Designing a minibinder against a Ralstonia zinc finger protein

The target is a zinc finger Ogr/Delta-type domain-containing protein from Ralstonia, or possibly one domain of it.

Target sequence: MLMTCPHCKGRLKIRTSREVTLLTREAYLQCEDVHCAYTCVAIISQVRTIAPSMKPNPLAYLPVSTKRPAAEDTRQLDLLGGK

Starting binder sequence: SKVTKKVIYDGPNVMIEVMADDDGNVVVMIGHGPLETPEQYEEYIEALKLALRYLKEADLSNEGLIATLERMIRENEEKLEKVKAAS

The two are predicted to dock like this:
């Protein structure tokens, strides 16, 4: 995910960051344009699993994404088209 | 991946946005000016509460993200009380 400065549309650079939880990182961002120098905080996290881990940690569990199941679209067409 | 951006709060001293993509990433972008007066702290706390509510209602959260925002709210509520007592 590209983070752009809302003031000058330049790139926001991570100056420092720290892990707050297994799934959450706090980052201090600053615009790369030294003449803008906008500074802000980003709380960065994941809220869905795309592909489950082969070495799962239950403290890092997230539900699997359902927004774009390409396989489901194919299966629906297959079910309608034949058996 | 498609990125959705939602402006949660945009006020005199505080701006909060939430960005989410189709790959399960969520970023809460928090910008604020000085936090010195009770009014500035009150604005910041309310903006954080709005962000927390949005994340829950939009199903863009996990326990850690919620706990992080709740801690930030609690810490700033404590600072607000100190600033009120000093004024």
């Amino acid at each position: 995910m590209l983070m752009t400065c809302p003031h000058c549309k330049g790139r926001l650079k991570i100056r420092t960051s720290r892990e707050v939880t297994l799934l959450t990182r706090e980052a201090y961002l600053q615009c790369e344009d030294v003449h803008c120098a906008y500074t802000c905080v980003a709380i960065i996290s994941q809220v869905r699993t795309i592909a489950p881990s082969m070495k799962p940690n239950p403290l890092a569990y997230l539900p699997v994404s359902t927004k774009r199941p390409a396989a489901e679209d194919t299966r629906q067409l297959d079910l309608l088209g034949g058996k | 991946s498609k990125v959705t951006k939602k402006v949660i709060y945009d006020g005199p001293n505080v701006m909060i946005e939430v960005m989410a993509d189709d790959d399960g990433n969520v970023v809460v972008m928090i910008g604020h000016g000085p936090l010195e007066t009770p009014e500035q702290y009150e604005e910041y706390i309310e903006a954080l509460k709005l962000a927390l509510r949005y994340l829950k209602e939009a199903d863009l959260s996990n326990e850690g993200l919620i706990a992080t925002l709740e801690r930030m709210i609690r810490e700033n509520e404590e600072k607000l009380e100190k600033v009120k007592a000093a004024s």

Every structure and change in binding described here is computed, and none has been measured in a laboratory.

Does phenylalanine in place of the binder's Val26 reduce affinity? This valine, on the third strand, makes a backbone hydrogen bond with target Ser45 and rests against Val47.

Prediction: Yes, affinity seems to fall sharply. No reliable binding pose emerges, perhaps because the ring is too bulky where the two backbones pair. The starting binder remains our working design.

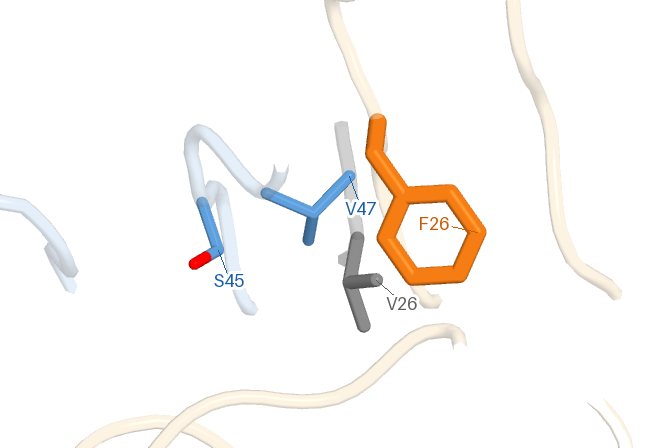
Phenylalanine in place of Val26 near target Ser45 and Val47, with the old side chain gray, the new one orange and target residues blue. In every panel, a dashed line is a polar contact in that particular model; the text counts only contacts that most of the models share.

What would you expect from valine in place of Met29 together with tyrosine in place of Leu60? The third-strand methionine lies against target Leu29 and Ala42, while the loop leucine grazes target Val47.

Prediction: Expect weaker binding. The binder's placement becomes uncertain. Valine may lack methionine's reach into that nonpolar patch, but either substitution could be responsible.

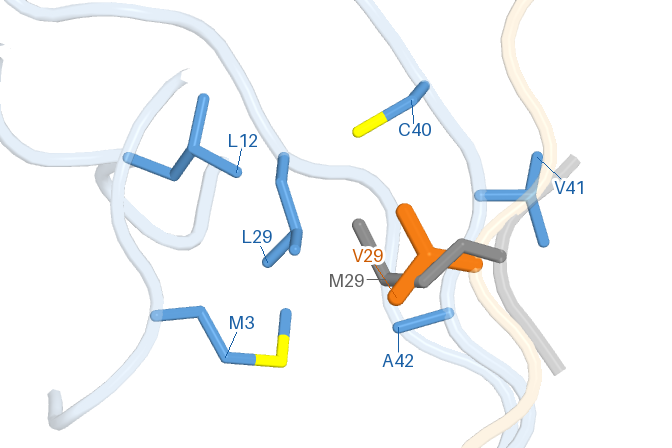
Valine in place of Met29, near target Met3, Leu29 and Ala42.

Suppose we can afford only designs that improve binding. Does leucine in place of Val28, with phenylalanine in place of Leu60, qualify? Val28 pairs its third-strand backbone with target Ile43, and Leu60 brushes target Val47.

Prediction: It doesn't; binding drops steeply, and no convincing complex forms. The longer leucine might disturb the strand pairing, though we cannot separate its effect from the phenylalanine's.

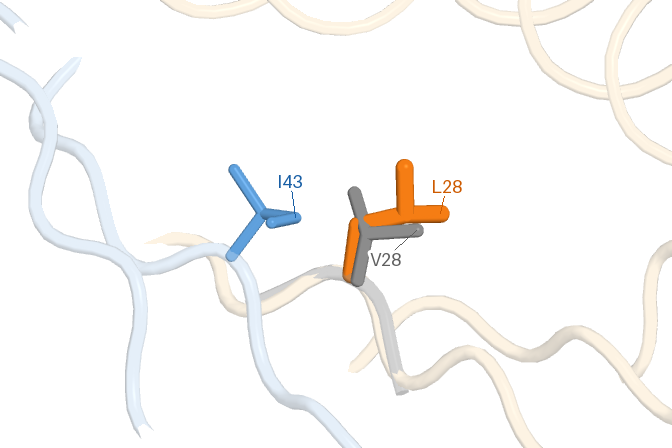
Leucine in place of Val28, overlaid on the earlier pose beside target Ile43.

How does a binder with tryptophan in place of Glu17 and glutamine in place of Ser87 compare with the working design? Neither Glu17, on the second strand, nor Ser87, at the chain's end, keeps contact with the target.

Prediction: It outperforms the working design and replaces it, so both substitutions carry forward. Trp17 settles against target Pro6, while binder Asp22 loses its salt bridge to target Arg68. Aromatic rings stack well on proline, making tryptophan a plausible contributor, although neither substitution is tried alone.

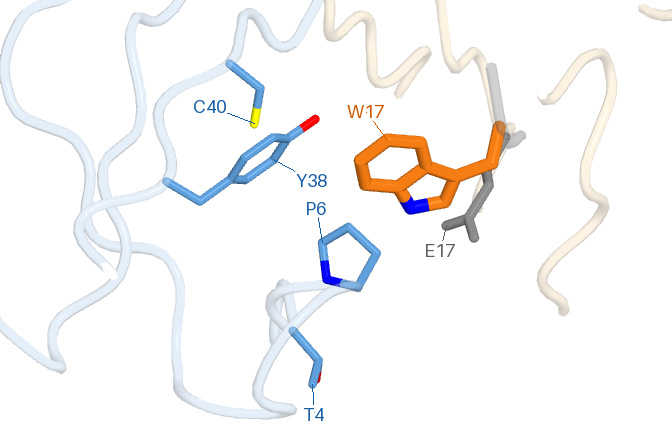
Tryptophan in place of Glu17, near target Pro6 and Tyr38.

Tighter or looser binding with methionine in place of Leu60, the loop residue that skims target Val47?

Prediction: Neither, really, so leucine stays. Methionine makes the same glancing contact, which probably adds little. Elsewhere, binder Asn25 gains a hydrogen bond to target Gln46, and binder Asn62 trades its bond to target Ser45 for bonds to Thr24 and the Leu23 backbone.

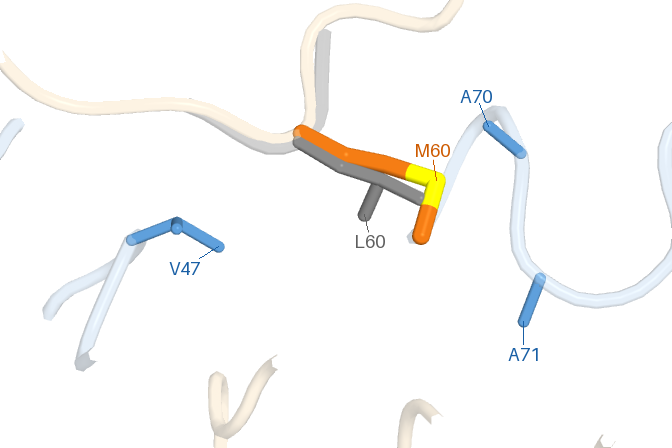
Methionine in place of Leu60 near target Val47, with the old binder overlaid on the new pose.

Does histidine in place of Val28, whose backbone bonds to that of target Ile43, reduce affinity?

Prediction: Yes, affinity seems to decrease greatly, and the binder finds no dependable pose. Valine branches close to the backbone, a shape that favors strands. Neither histidine nor the earlier leucine shares that shape, which may explain both results.

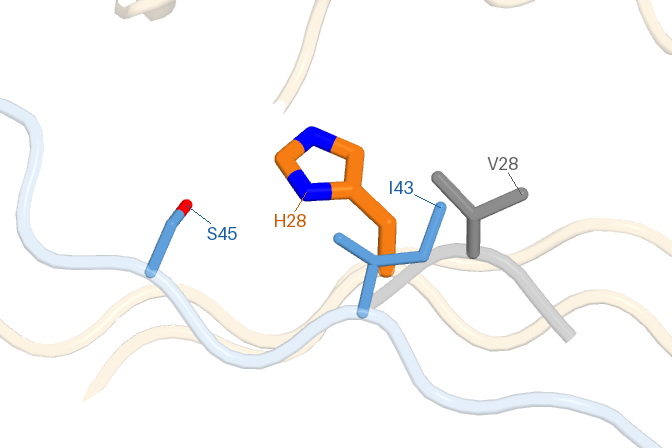
Histidine in place of Val28, near target Ile43 and Ser45.

What would you expect from isoleucine in place of Val26 plus phenylalanine in place of Asp59? Val26 meets target Ser45 and Val47. Asp59, in a loop, holds target Arg48 through a salt bridge and a backbone hydrogen bond.

Prediction: Expect weaker binding, most likely. Ile26 preserves the strand pairing and lies against both neighbors, but Phe59 leaves target Arg48 for Gln76. The lost charge pair is a reasonable suspect, though unproven, and new hydrogen bonds to target Thr24 apparently do not compensate.

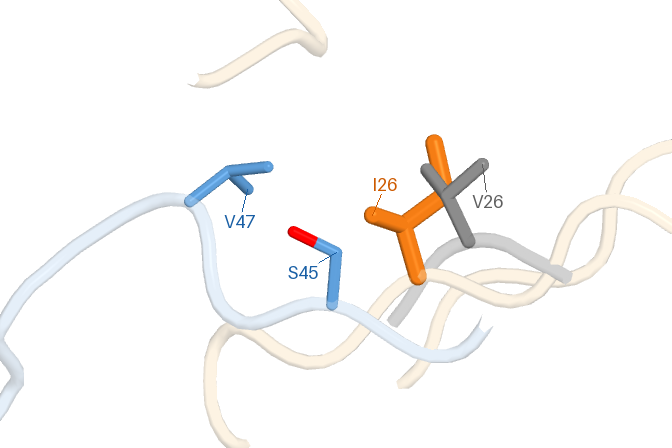
Isoleucine in place of Val26, near target Ser45 and Val47.

If only improvements earn a place, does methionine in place of Thr68 qualify? This threonine, on the second helix, leans on target Ile43.

Prediction: It doesn't; binding is flat. Methionine reaches target Val20 and Glu26 as well as Ile43, but binder Leu65 loses touch with target Ser45. The gains and the loss may cancel.

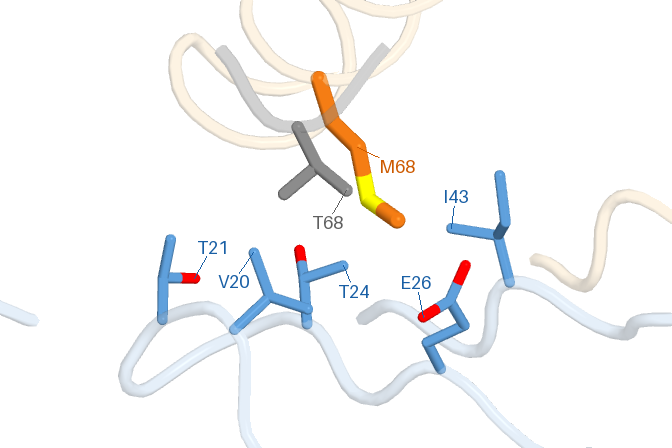
Methionine in place of Thr68, near target Val20, Glu26 and Ile43.

How does a design with arginine in place of Asp22 compare in affinity? In the working design, this loop aspartate forms a salt bridge with target Lys67.

Prediction: It falls short. The bridge disappears, and arginine only brushes target Ile50 and Asp73. A positive charge probably sits poorly near target Lys67 and Arg68, outweighing a new salt bridge between binder Arg71 and target Glu26.

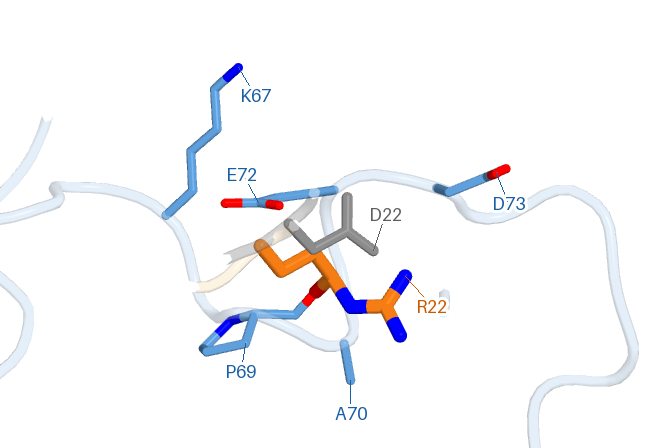
Arginine in place of Asp22, near target Lys67 and Asp73.

Tighter or looser with leucine in place of Val26, which pairs with target Ser45 and sits against Val47?

Prediction: Much looser, with no trustworthy pose. Isoleucine is the same size and preserves the pairing, so bulk alone is an unlikely explanation. Branching next to the backbone, which both leucine and phenylalanine lack, seems to matter.

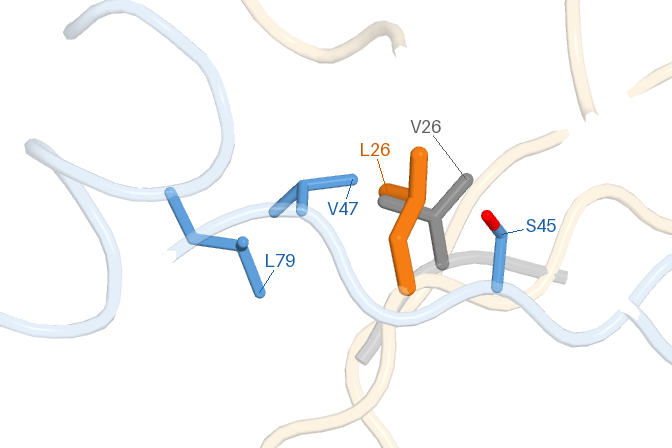
Leucine in place of Val26, near target Ser45 and Val47.

Does histidine in place of Ile30 reduce affinity? This third-strand isoleucine bonds backbone to backbone with target Val41 and presses against Ile43.

Prediction: Yes, affinity seems far lower. Yet histidine keeps the backbone bond and touches both target residues, so the contacts do not explain the loss. Burying a polar ring between nonpolar side chains may be costly.

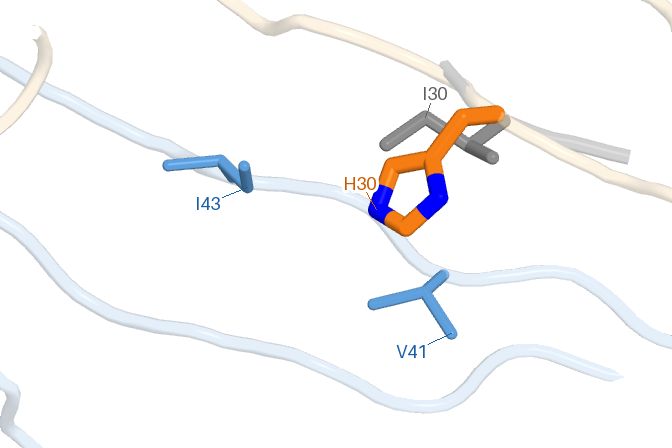
Histidine in place of Ile30 near target Val41 and Ile43, with the old binder overlaid on the new pose.

What would you expect from lysine in place of Asp22, the salt-bridge partner of target Lys67?

Prediction: Expect much weaker binding. The new lysine loses the bridge and scarcely reaches target Ile50. Both positive replacements fare poorly, which strengthens the inference that this loop should not present a positive charge to a basic stretch of the target.

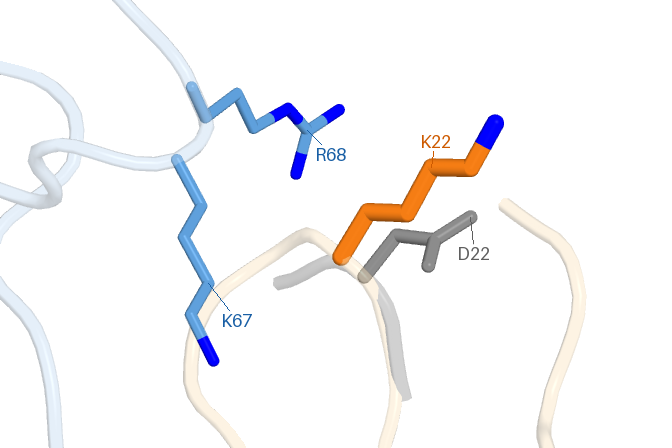
Lysine in place of Asp22, near target Lys67 and Arg68.

On a budget reserved for gains, does valine in place of Leu65 qualify? This second-helix leucine contacts target Ile43 and Ser45.

Prediction: It doesn't; binding holds level. Valine gives up target Ser45 but keeps Ile43, which may be all that is needed here. Binder Asn62 again shifts its hydrogen bonding from target Ser45 to Leu23 and Thr24.

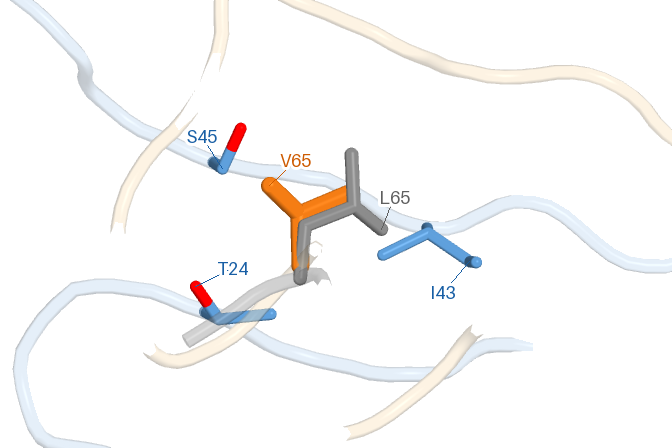
Valine in place of Leu65, near target Thr24, Ile43 and Ser45.

How does proline in place of Met19 measure up to the working design? From the second strand, this methionine nestles against target Met1 and Met3.

Prediction: It falls far short, and the complex cannot be modelled with confidence. Proline lacks both a backbone amide hydrogen and methionine's long side chain, so it probably disrupts the binder's sheet while removing nonpolar contact.

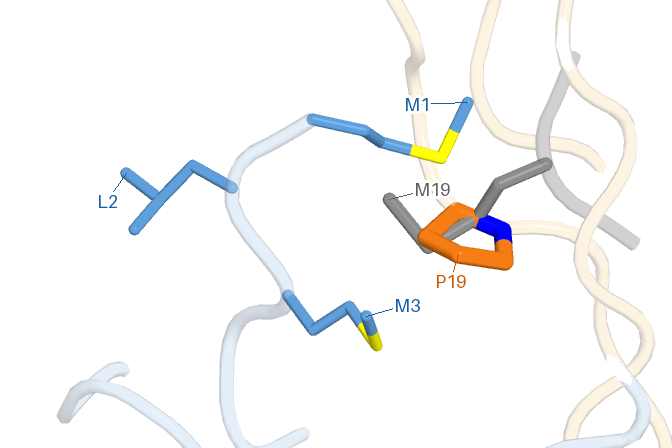
Proline in place of Met19, overlaid on the earlier pose beside target Met1, Leu2 and Met3.

Tighter or looser with valine in place of Asp21, a second-strand residue lying against target Met1?

Prediction: Far looser. Although more hydrophobic, valine makes no lasting target contact, and binder Val3 also loses target Met1. Binder Asp23 gains a salt bridge and other contacts with target Arg48, suggesting that the loop shifts at the expense of the hold on the target's amino terminus.

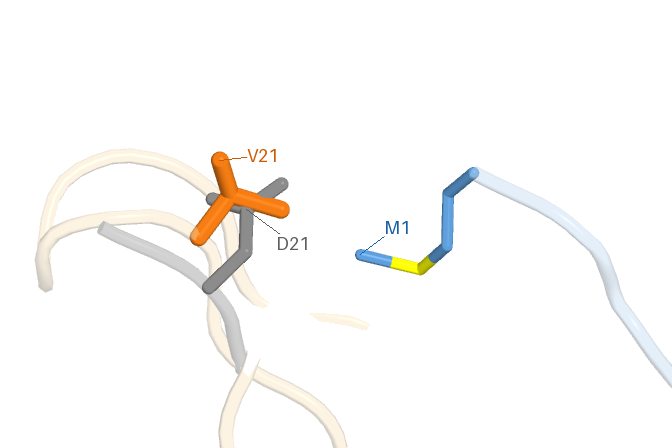
Valine in place of Asp21, near target Met1.

Does glutamate in place of Asp23, combined with aspartate in place of Asn25, reduce affinity? Loop residue Asp23 lightly touches target Ile50, while Asn25, on the third strand, grazes target Met1, Ser45 and Gln46.

Prediction: Yes, affinity seems to plunge, leaving no credible pose. Such faint contacts hardly explain it. Added charge on the pairing strand could be the trouble, but so could the longer loop side chain.

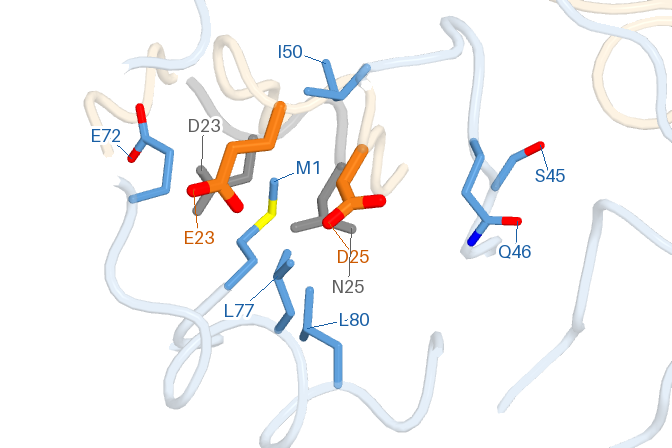
Glutamate in place of Asp23 and aspartate in place of Asn25, near target Met1, Ser45, Gln46 and Ile50.

What would you expect from aspartate in place of Ala20 along with isoleucine in place of Val26? Ala20, on the second strand, just reaches target Met1, and Val26 meets target Ser45 and Val47.

Prediction: Expect far weaker binding, probably. Ile26 again maintains the pairing and Asp20 still grazes target Met1, so the contacts offer no clear cause. Aspartate is a poor strand former and might unsettle the binder's fold, though its effect is not isolated.

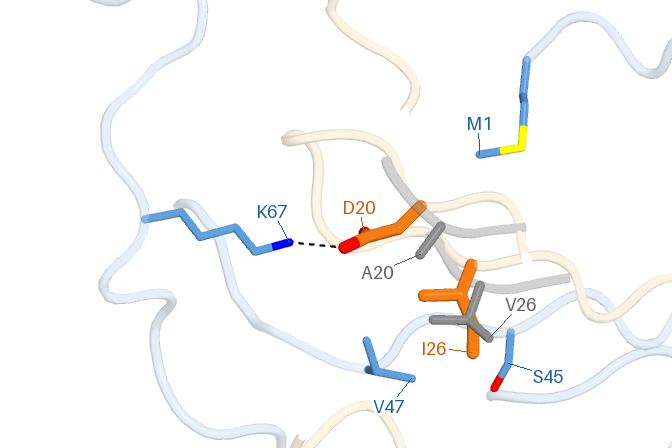
Aspartate in place of Ala20 and isoleucine in place of Val26, near target Met1, Ser45 and Val47.

If we pay only for better binding, does glycine in place of Ala47 qualify? This alanine sits in the binder's first helix and has no persistent target contact.

Prediction: It qualifies; binding goes up, and Gly47 joins the working design. Glycine makes no steady contact either, but binder Asn25 gains a hydrogen bond to target Gln46, and binder Thr68 meets target Thr24. The effect is presumably indirect, perhaps a small adjustment in the binder's own packing.

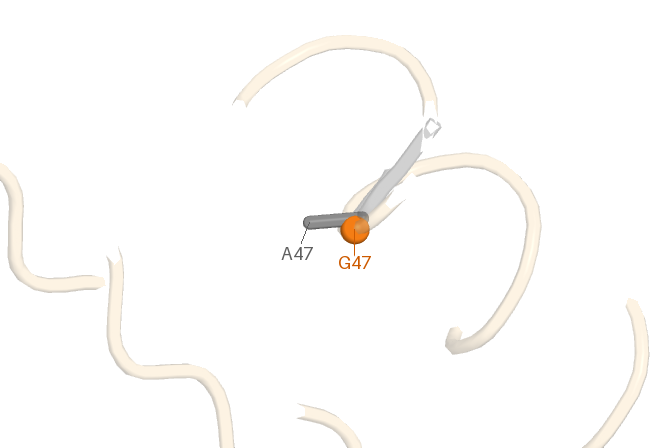
Glycine in place of Ala47, with no target residue near enough to draw.

How does alanine in place of Val27 compare with the working design? This third-strand valine is tucked against target Met1, Ala42 and Ile44.

Prediction: It outperforms the working design and is kept. Alanine only skims target Met1, Met3, Ile43 and Ile44, while binder Val26 now rests against target Ser45. A smaller side chain may let the paired strands settle together more comfortably.

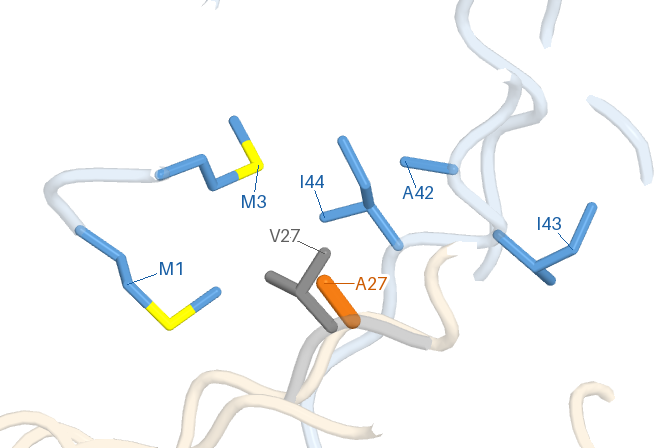
Alanine in place of Val27, near target Met1, Ala42 and Ile44.

The best design overall thus carries Trp17, Ala27, Gly47 and Gln87. It has a confidently modelled interface and is predicted to bind far better than the starting binder.

Final binder sequence: SKVTKKVIYDGPNVMIWVMADDDGNVAVMIGHGPLETPEQYEEYIEGLKLALRYLKEADLSNEGLIATLERMIRENEEKLEKVKAAQ

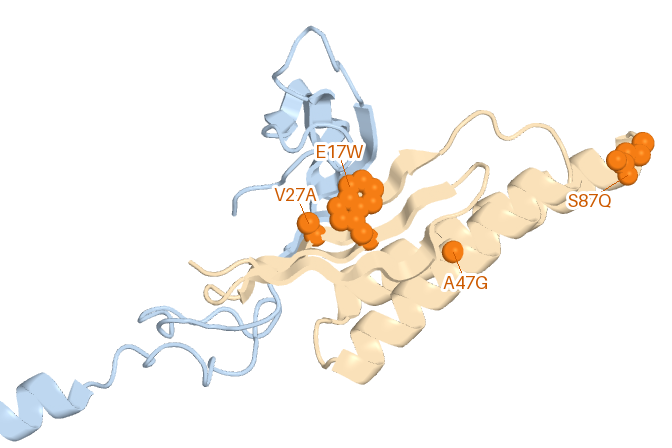
The final complex, with the target pale blue, the binder pale orange and the substituted side chains as orange spheres.

So what does this target want from a binder? The predictions favor a strand that pairs with its own, joining the backbones of binder Gly24, Val26, Val28 and Ile30 to target Val47, Ser45, Ile43 and Val41. They prefer valine at binder positions 26 and 28, nonpolar isoleucine at 30 and a small alanine at 27. Beside that strand they favor long or aromatic nonpolar side chains: binder Met19 against target Met1 and Met3, binder Met29 against target Met3, Leu29 and Ala42, and probably binder Trp17 against target Pro6 and Tyr38.

Around this core, the favored design keeps Asp21 against target Met1, pairs Asp59 with target Arg48, and uses Asn25 and Asn62 to hydrogen bond with target Gln46. Its acidic loop faces the target's basic residues, with binder Asp23 bridging to target Arg68 in the final model. Binder positions 60, 65 and 68 accept the single nonpolar substitutions tried, without predicted gain.

The predictions argue against leucine or phenylalanine at binder position 26, histidine at 28 or 30, proline at 19, valine at 21 and positive charge at 22. They also suggest that extra contact does not guarantee a gain, since the two single substitutions that improve predicted binding both make a side chain smaller.